# Recognition of an arginine-rich loop on a Gilvibacter HMA domain-containing protein

The surface covered by the binder consisted mostly of loop. It ran from a short stretch of strand through a segment rich in arginine, on past methionine, asparagine and aspartate side chains, and took in the edge of a neighboring loop. It belonged to an HMA domain-containing protein from Gilvibacter, and the design set against it was a minibinder of 74 residues. Nothing was measured experimentally; all structures and binding effects are computational predictions.

Target sequence: MRPLLSLFAFVFCVAASCNSGQQAKEDSAAKAAKEQMMTAEGYQAATVVVQAESSGCPVVLKLENEYVDPIDLKDEFKTDQLEVWVKFSRLRRMNRCDMAGPVSITEIQKKAE

Starting binder: SAEEIIKILKKYRKKNGKFDSKKVYKALTPEQRKELYDFWEEFAEDPGAPEDPEQELEYIIWNYYIAKKQLLNQ

Predicted complex (target, then binder):
């Protein structure tokens, strides 16, 4: 009577058949390491949002917890849904819209891929 | 706390969406007022900066609200 041995064999086979999820975990770990390195360098993740022409802020950056209005964003970054790494300074000037405060970009680069 | 400050800002929001800066200031504790101005001190100098102290307070309140309001959406 060795039902525990058979159960261990089944559990071991089930664990081995989880190899398909291992590749997704490795991609996630590489992505997390990249994000940790960028964050350690002082970058923030952001998504470029192109808005209606009637908006006072035609292009904003969506951060984790706020939107910012990059008044000096170069045209090459004015693509809706573009993912970027950014550093910015908040500016002591009048807001151009109700959703975002004005910032100056100090560093910006497109995310890989 | 930022959450307490945002609740006070919402109380004194006018119909046009702007804040009654004088009432906001009077409603804040000295510690909360310090938190607003500490936030503002991190801002870079700019030729478009407000020159009038009352306008400056309005800008601080507005920028604080925009930057922090998402803390209440949790």
């Amino acid at each position: 009577m060795r039902p525990l041995l058979s159960l261990f064999a089944f559990v071991f086979c089930v664990a081995a058949s989880c190899n398909s999820g291992q590749q997704a975990k490795e991609d996630s770990a590489a992505k997390a390491a990249k994000e940790q390195m960028m964050t350690a360098e002082g970058y923030q993740a952001a998504t470029v949002v192109v808005q209606a022409e009637s908006s006072g802020c035609p292009v904003v950056l969506k951060l984790e917890n706020e939107y910012v209005d990059p008044i000096d964003l170069k045209d090459e970054f004015k693509t809706d849904q573009l993912e970027v790494w950014v550093k910015f300074s908040r500016l002591r000037r009048m807001n151009r819209c109700d959703m975002a405060g004005p910032v100056s970009i100090t560093e910006i680069q497109k995310k890989a891929e | 706390s930022a959450e307490e400050i945002i609740k006070i800002l919402k109380k004194y929001r006018k119909k046009n969406g702007k804040f009654d800066s004088k009432k906001v200031y009077k409603a804040l504790t000295p510690e909360q007022r310090k938190e607003l101005y500490d936030f503002w001190e991190e801002f870079a100098e700019d030729p478009g900066a407000p020159e009038d102290p009352e306008q400056e307070l309005e800008y601080i309140i507005w920028n604080y609200y925009i930057a922090k309001k998402q803390l209440l959406n949790q």

The binder presented its third and fourth helices, and the loop between them, to the target segment from Arg90 to Ala100 and to nearby target Asn65. Each candidate was made from the best design so far, called the template, and compared with it.

## 1. Gln70Glu

Binder Gln70, in the fourth helix, rested against target Asn65. With glutamate there, predicted binding was essentially unchanged. The new side chain only grazed Asn65, suggesting that this design could spare the closer contact. The template was kept.

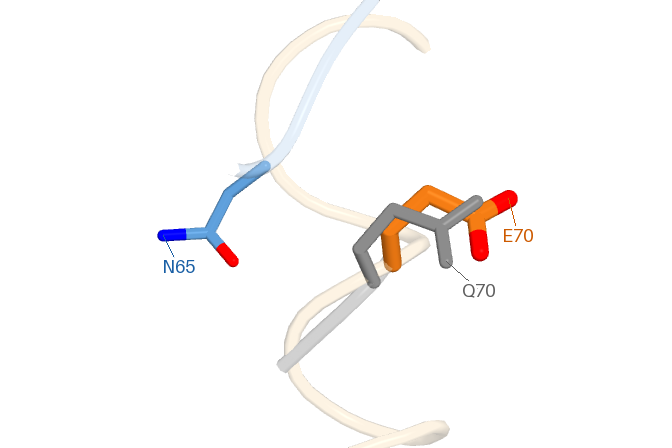
Gln70Glu beside target Asn65, with the old side chain in gray, the new one in orange and target residues in blue. Each close-up shows one of several predicted models, with close polar atoms joined by dashes; the text counts only contacts that most of the models share.

## 2. Ala67Asn

Binder Ala67, also in the fourth helix, lay just within reach of target Asn65, Glu66 and Arg90. The asparagine candidate was strongly disfavored by the calculation and was dropped. It could not be placed reliably on the target. Asparagine is larger than alanine and less suited to a helix, and either property may have mattered.

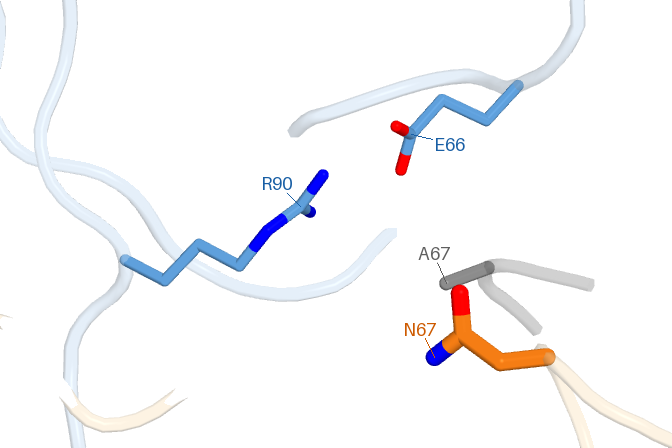
Ala67Asn with target Glu66 and Arg90.

## 3. Asp46Arg

Asp46, in the binder loop, lay against target Arg92 and Arg93 and formed a salt bridge with the latter. Reversing its charge gave a candidate expected to be a much weaker binder, and it was discarded. No dependable complex emerged, plausibly because the edit put a positive charge beside the target's arginines.

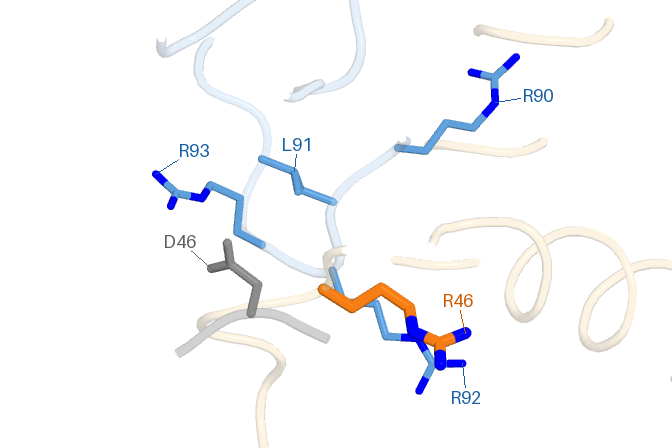
Asp46Arg, overlaid on the template's pose, with target Arg90, Leu91, Arg92 and Arg93.

## 4. Tyr59Asp

From the fourth helix, binder Tyr59 leaned on target Arg93 and Met94. Predicted affinity decreased sharply with aspartate, so tyrosine stayed. The binding geometry became uncertain. A short carboxylate probably could not replace the broad ring as a surface for methionine, even with an arginine nearby to complement its charge.

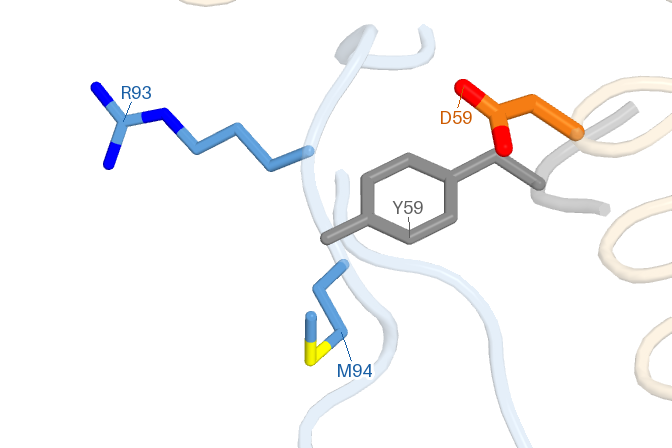
Tyr59Asp with target Arg93 and Met94.

## 5. Ala44Ser and Asp46Glu

In the binder loop, Ala44 made backbone-to-backbone hydrogen bonds with target Arg90 and Arg92, while Asp46 touched Arg92 and paired with Arg93. The double edit was predicted to bind about as well as the template and was not adopted.

Ser44 preserved the backbone bonds. Glu46 lay against target Leu91, Arg92 and Arg93 without the salt bridge, and binder Ala49 lost its backbone bond to Arg92. That salt bridge was apparently dispensable here, although the effects of the two edits could not be separated.

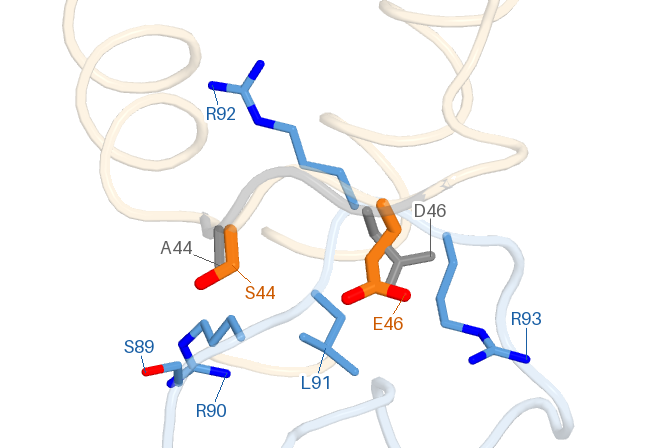
Ala44Ser and Asp46Glu with target Ser89, Arg90, Leu91, Arg92 and Arg93.

## 6. Phe43Leu

Phe43, in the binder loop, spread across target Arg90, Leu91 and Arg92. The leucine candidate was predicted to bind more weakly and was set aside. Its position on the target was poorly defined. Leucine is hydrophobic too, but it lacks the flat aromatic face that can lie along arginine side chains, which may explain the loss.

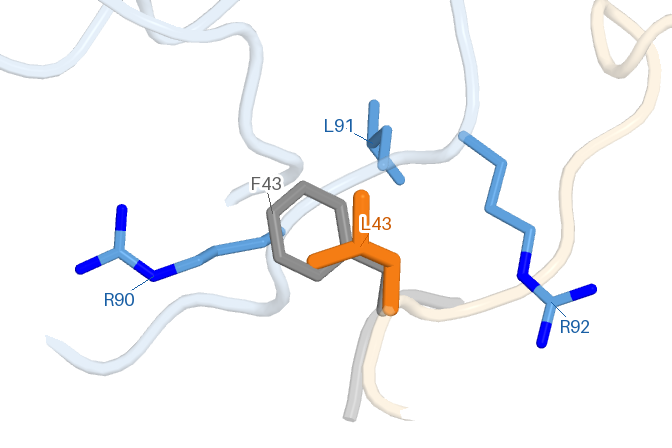
Phe43Leu with target Arg90, Leu91 and Arg92.

## 7. Glu45Asn

Glu45, in the binder loop, formed a salt bridge with target Arg92. With asparagine in its place, predicted affinity increased, and this candidate became the template.

Asn45 hydrogen-bonded to the same arginine, and binder Trp62 gained a contact with target Gly101. A neutral partner evidently sufficed at this position. Asparagine readily adopts turn conformations, so it may also have suited the shape of the loop.

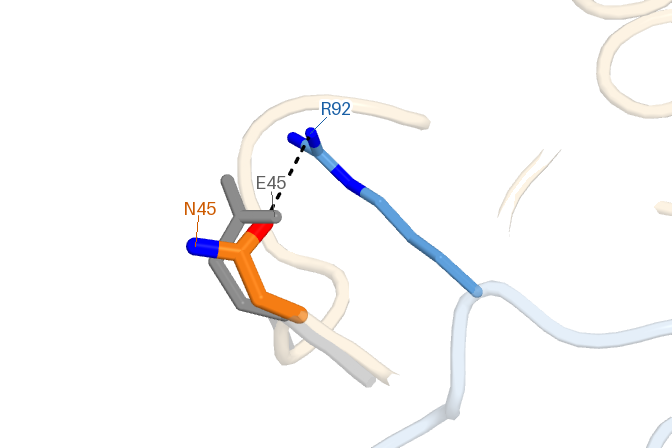
Glu45Asn with target Arg92.

## 8. Phe43Leu alongside Asn45

In the new template, binder Phe43 still covered target Arg90, Leu91 and Arg92, and leucine was tried again. Predicted binding was far weaker, and phenylalanine was retained. Once more the model found no convincing arrangement. Losses in both backgrounds supported the inference that the ring itself mattered.

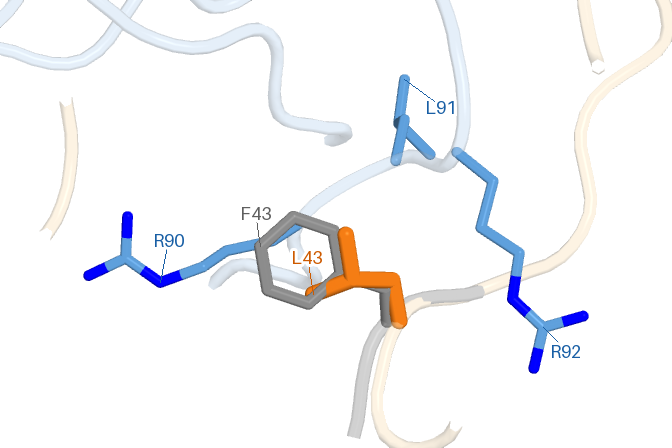
Phe43Leu with target Arg90, Leu91 and Arg92.

## 9. Trp40Gln

Trp40, in the binder's third helix, packed against target Arg92 and also engaged it through a backbone hydrogen bond. The calculation heavily disfavored glutamine, which was not carried forward. The complex could no longer be modelled with confidence. Since glutamine offers the same backbone groups, the likelier cause was removal of the indole, a good partner for arginine and a possible support for the binder's fold.

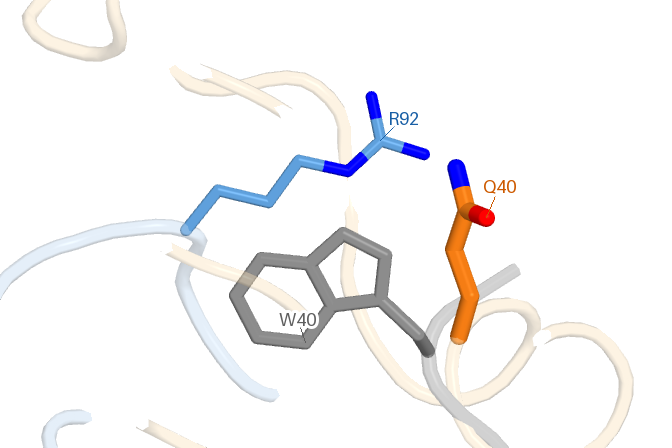
Trp40Gln with target Arg92.

## 10. Trp62Ser

Binder Trp62 projected from the fourth helix onto target Asn95, Asp98, Ala100 and Gly101. The serine candidate was expected to be a weaker binder and left the template unchanged.

Ser62 made only a hydrogen bond to Asn95. Binder Ile66 picked up contacts with target Asn95 and Asp98, and binder Asn63 bonded to the backbone of target Arg93. However, binder Asp46 lost its packing on target Arg92, and Ala49 lost its backbone bond to it. Serine was perhaps too small to seat the helix well.

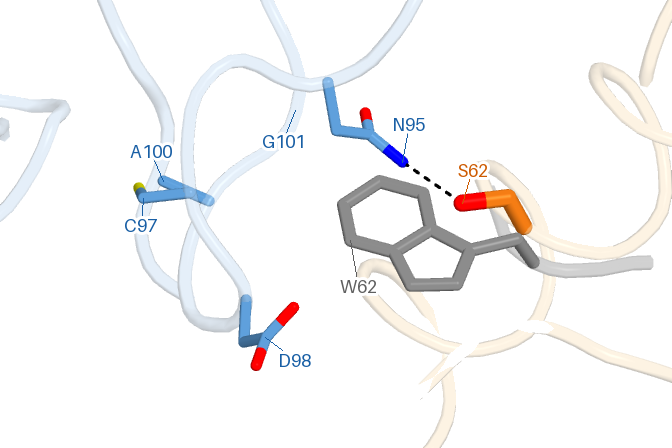
Trp62Ser with target Asn95, Cys97, Asp98, Ala100 and Gly101.

## 11. Gly48Trp

Gly48, in the binder loop, made only glancing contact with target Arg92, Arg93 and Met94. Tryptophan was predicted to bind much more weakly and was rejected. No trustworthy pose was obtained. The loop may have needed glycine's conformational freedom, or there may have been no room for an indole.

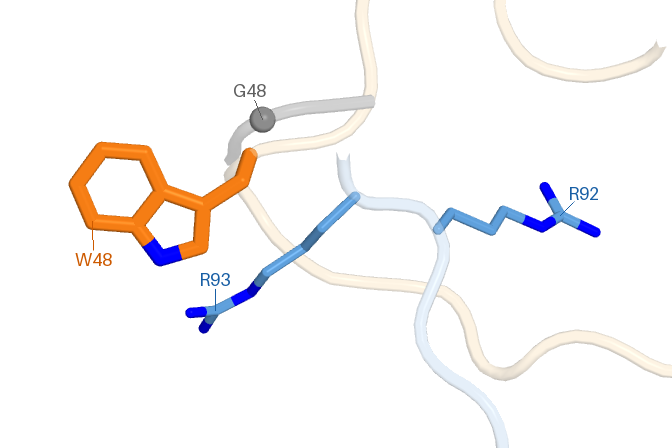
Gly48Trp with target Arg92 and Arg93.

## 12. Ala44Leu and Ala67Pro

Binder Ala44 bonded through its backbone to target Arg90 and Arg92, while binder Ala67 brushed target Asn65, Glu66 and Arg90. Replacing both caused a large decrease in predicted affinity, and neither edit was kept. The binding mode was unresolved. Proline could have distorted the fourth helix and leucine could have crowded the paired backbones, but this candidate could not distinguish the two.

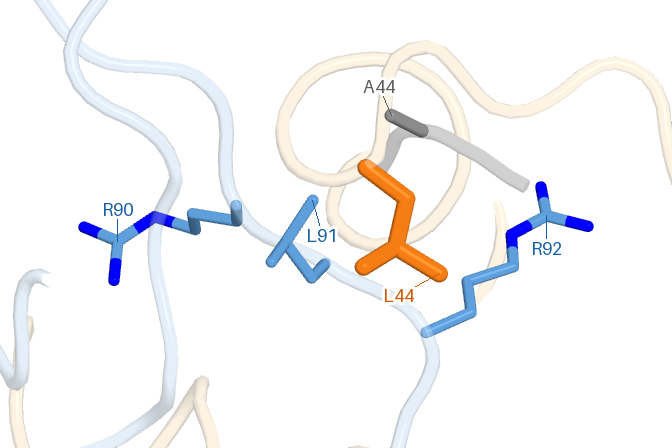
Ala44Leu, overlaid on the template's pose, with target Arg90, Leu91 and Arg92.

## 13. Ala67Tyr

Binder Ala67, at the fringe of target Asn65, Glu66 and Arg90, was next changed to tyrosine. Predicted binding was much weaker, so alanine remained. The candidate had no well-defined placement. Together with the asparagine result, this suggested a position with little spare room, where a small helix-forming residue fitted best.

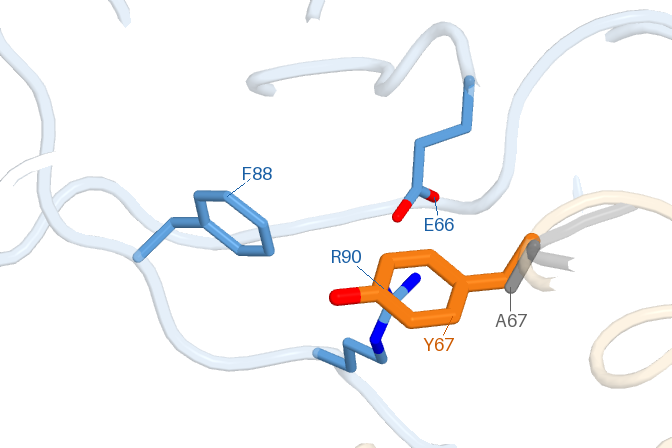
Ala67Tyr, overlaid on the template's pose, with target Glu66, Phe88 and Arg90.

## 14. Ala44Asp

Binder Ala44, whose backbone paired with target Arg90 and Arg92, was changed to aspartate. This candidate was disfavored by the calculation and was not retained. The backbone bonds persisted, so the contacts did not explain the result. Aspartate gained no salt bridge despite the nearby arginines, and may have paid a cost for shedding water.

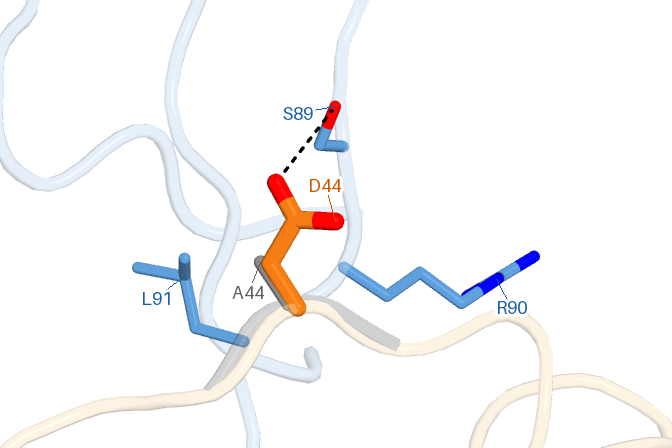
Ala44Asp with target Ser89, Arg90 and Leu91.

## 15. Arg13Lys and Trp62Gln

Arg13 sat in a binder loop with no steady target contact, whereas binder Trp62 covered target Asn95, Asp98, Ala100 and Gly101. The candidate carrying both edits was predicted to bind more tightly and became the template.

Lys13 likewise made no lasting contact, and Gln62 packed only against Asn95. Binder Asn63 gained a hydrogen bond to target Asn95, and binder Ile66 gained contact with target Met99. A slimmer residue at position 62 may have let these neighbors settle closer, but a contribution from Lys13 could not be excluded.

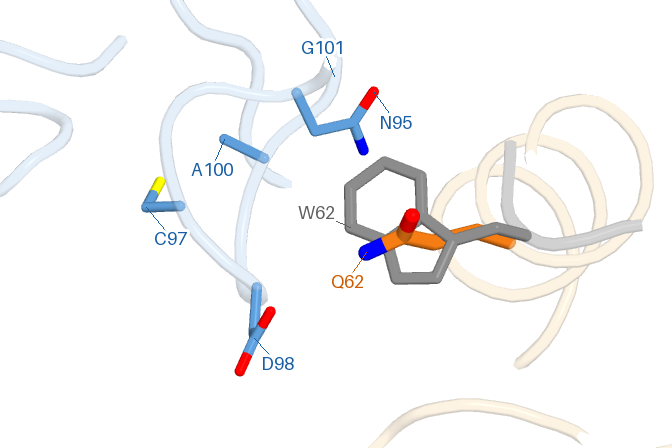
Trp62Gln with target Asn95, Cys97, Asp98, Ala100 and Gly101.

## 16. Gln70Glu alongside Lys13, Asn45 and Gln62

Binder Gln70 still touched target Asn65 when glutamate was tried again. This time the candidate was expected to be a far weaker binder, and glutamine was kept. No reliable pose was found. Repulsion from target Glu66 was conceivable, but the contacts did not reveal why an edit tolerated in the starting design was so costly in this template.

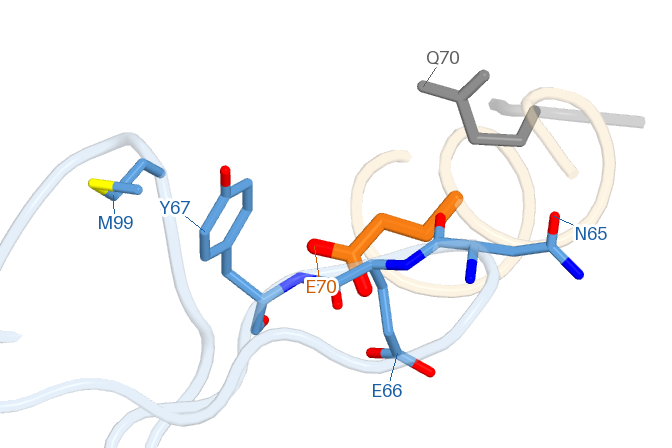
Gln70Glu, overlaid on the template's pose, with target Asn65, Glu66, Tyr67 and Met99.

## 17. Gln62His

Binder Gln62 lay against target Asn95. With histidine, predicted affinity decreased steeply, and the template stood. The model could not settle on a complex. Size alone was an unlikely cause, because the larger tryptophan had been accommodated earlier. The short, rigid, polar imidazole may simply have matched this surface poorly.

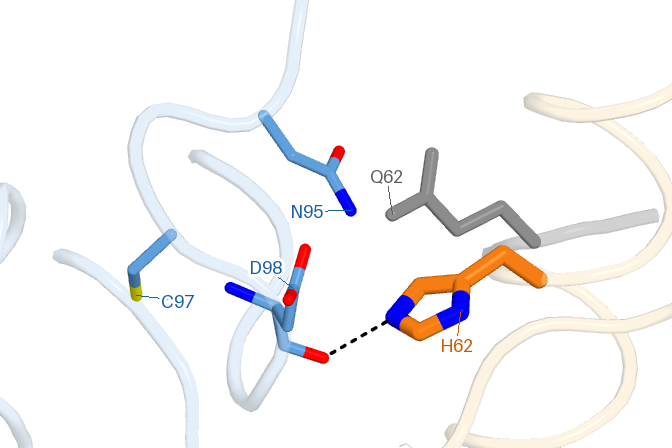
Gln62His with target Asn95, Cys97 and Asp98.

## 18. Gln62Leu

Binder Gln62, with its contact to target Asn95, was then replaced by leucine. The calculation favored this candidate, which became the template.

Leu62 packed against both Asn95 and Asp98. Binder Glu41 and Phe43 gained backbone hydrogen bonds to target Arg92, and binder Gly48 paired with the backbone of target Met94. Meanwhile, binder Asp46 lost its packing on target Arg92, and Tyr59 its packing on target Arg93. Leucine probably offered a useful compromise: more surface than serine, less bulk than tryptophan, and no polar group to bury.

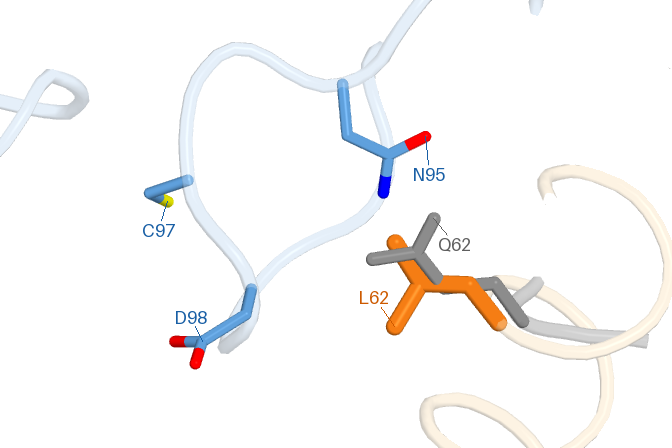
Gln62Leu with target Asn95, Cys97 and Asp98.

## The resulting design

The best design overall was candidate 18, which differed from the start by Arg13Lys, Glu45Asn and Trp62Leu. It was predicted to bind far more tightly than the starting design, and its interface was modelled with confidence.

Final binder: SAEEIIKILKKYKKKNGKFDSKKVYKALTPEQRKELYDFWEEFANDPGAPEDPEQELEYIILNYYIAKKQLLNQ

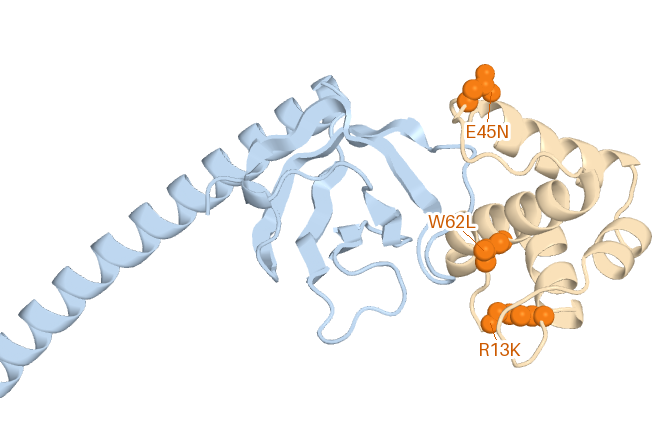
The whole final complex, with the target in pale blue, the binder in pale orange and the side chains that differ from the start as orange spheres.

## What the predictions favor at this surface

The modelled interface centered on target Arg92 and its neighbors. The predictions favored aromatic side chains at binder positions 40 and 43 against this stretch, and tyrosine at 59 against target Met94. Binder Ala44, Gly48 and Ala49 supplied backbone hydrogen bonds, and small residues were preferred at 44 and 48. Charge was useful selectively: binder Glu41 and Asp46 paired with target Arg92 and Arg93, respectively, yet neutral asparagine was favored over glutamate at 45.

Along the binder's fourth helix, the calculations favored a medium-sized aliphatic residue, leucine, at 62 against target Asn95 and Asp98, with alanine at 67 and neutral glutamine at 70. Binder Asn63 bonded to target Asn95 and Ile66 covered target Asp98 to Ala100, although neither was varied.

The predictions argued against removing the rings at binder positions 40, 43 and 59, adding bulk at 48 or 67, and placing arginine at 46 or serine or histidine at 62. They also disfavored aspartate at 44 and, in the later template, glutamate at 70.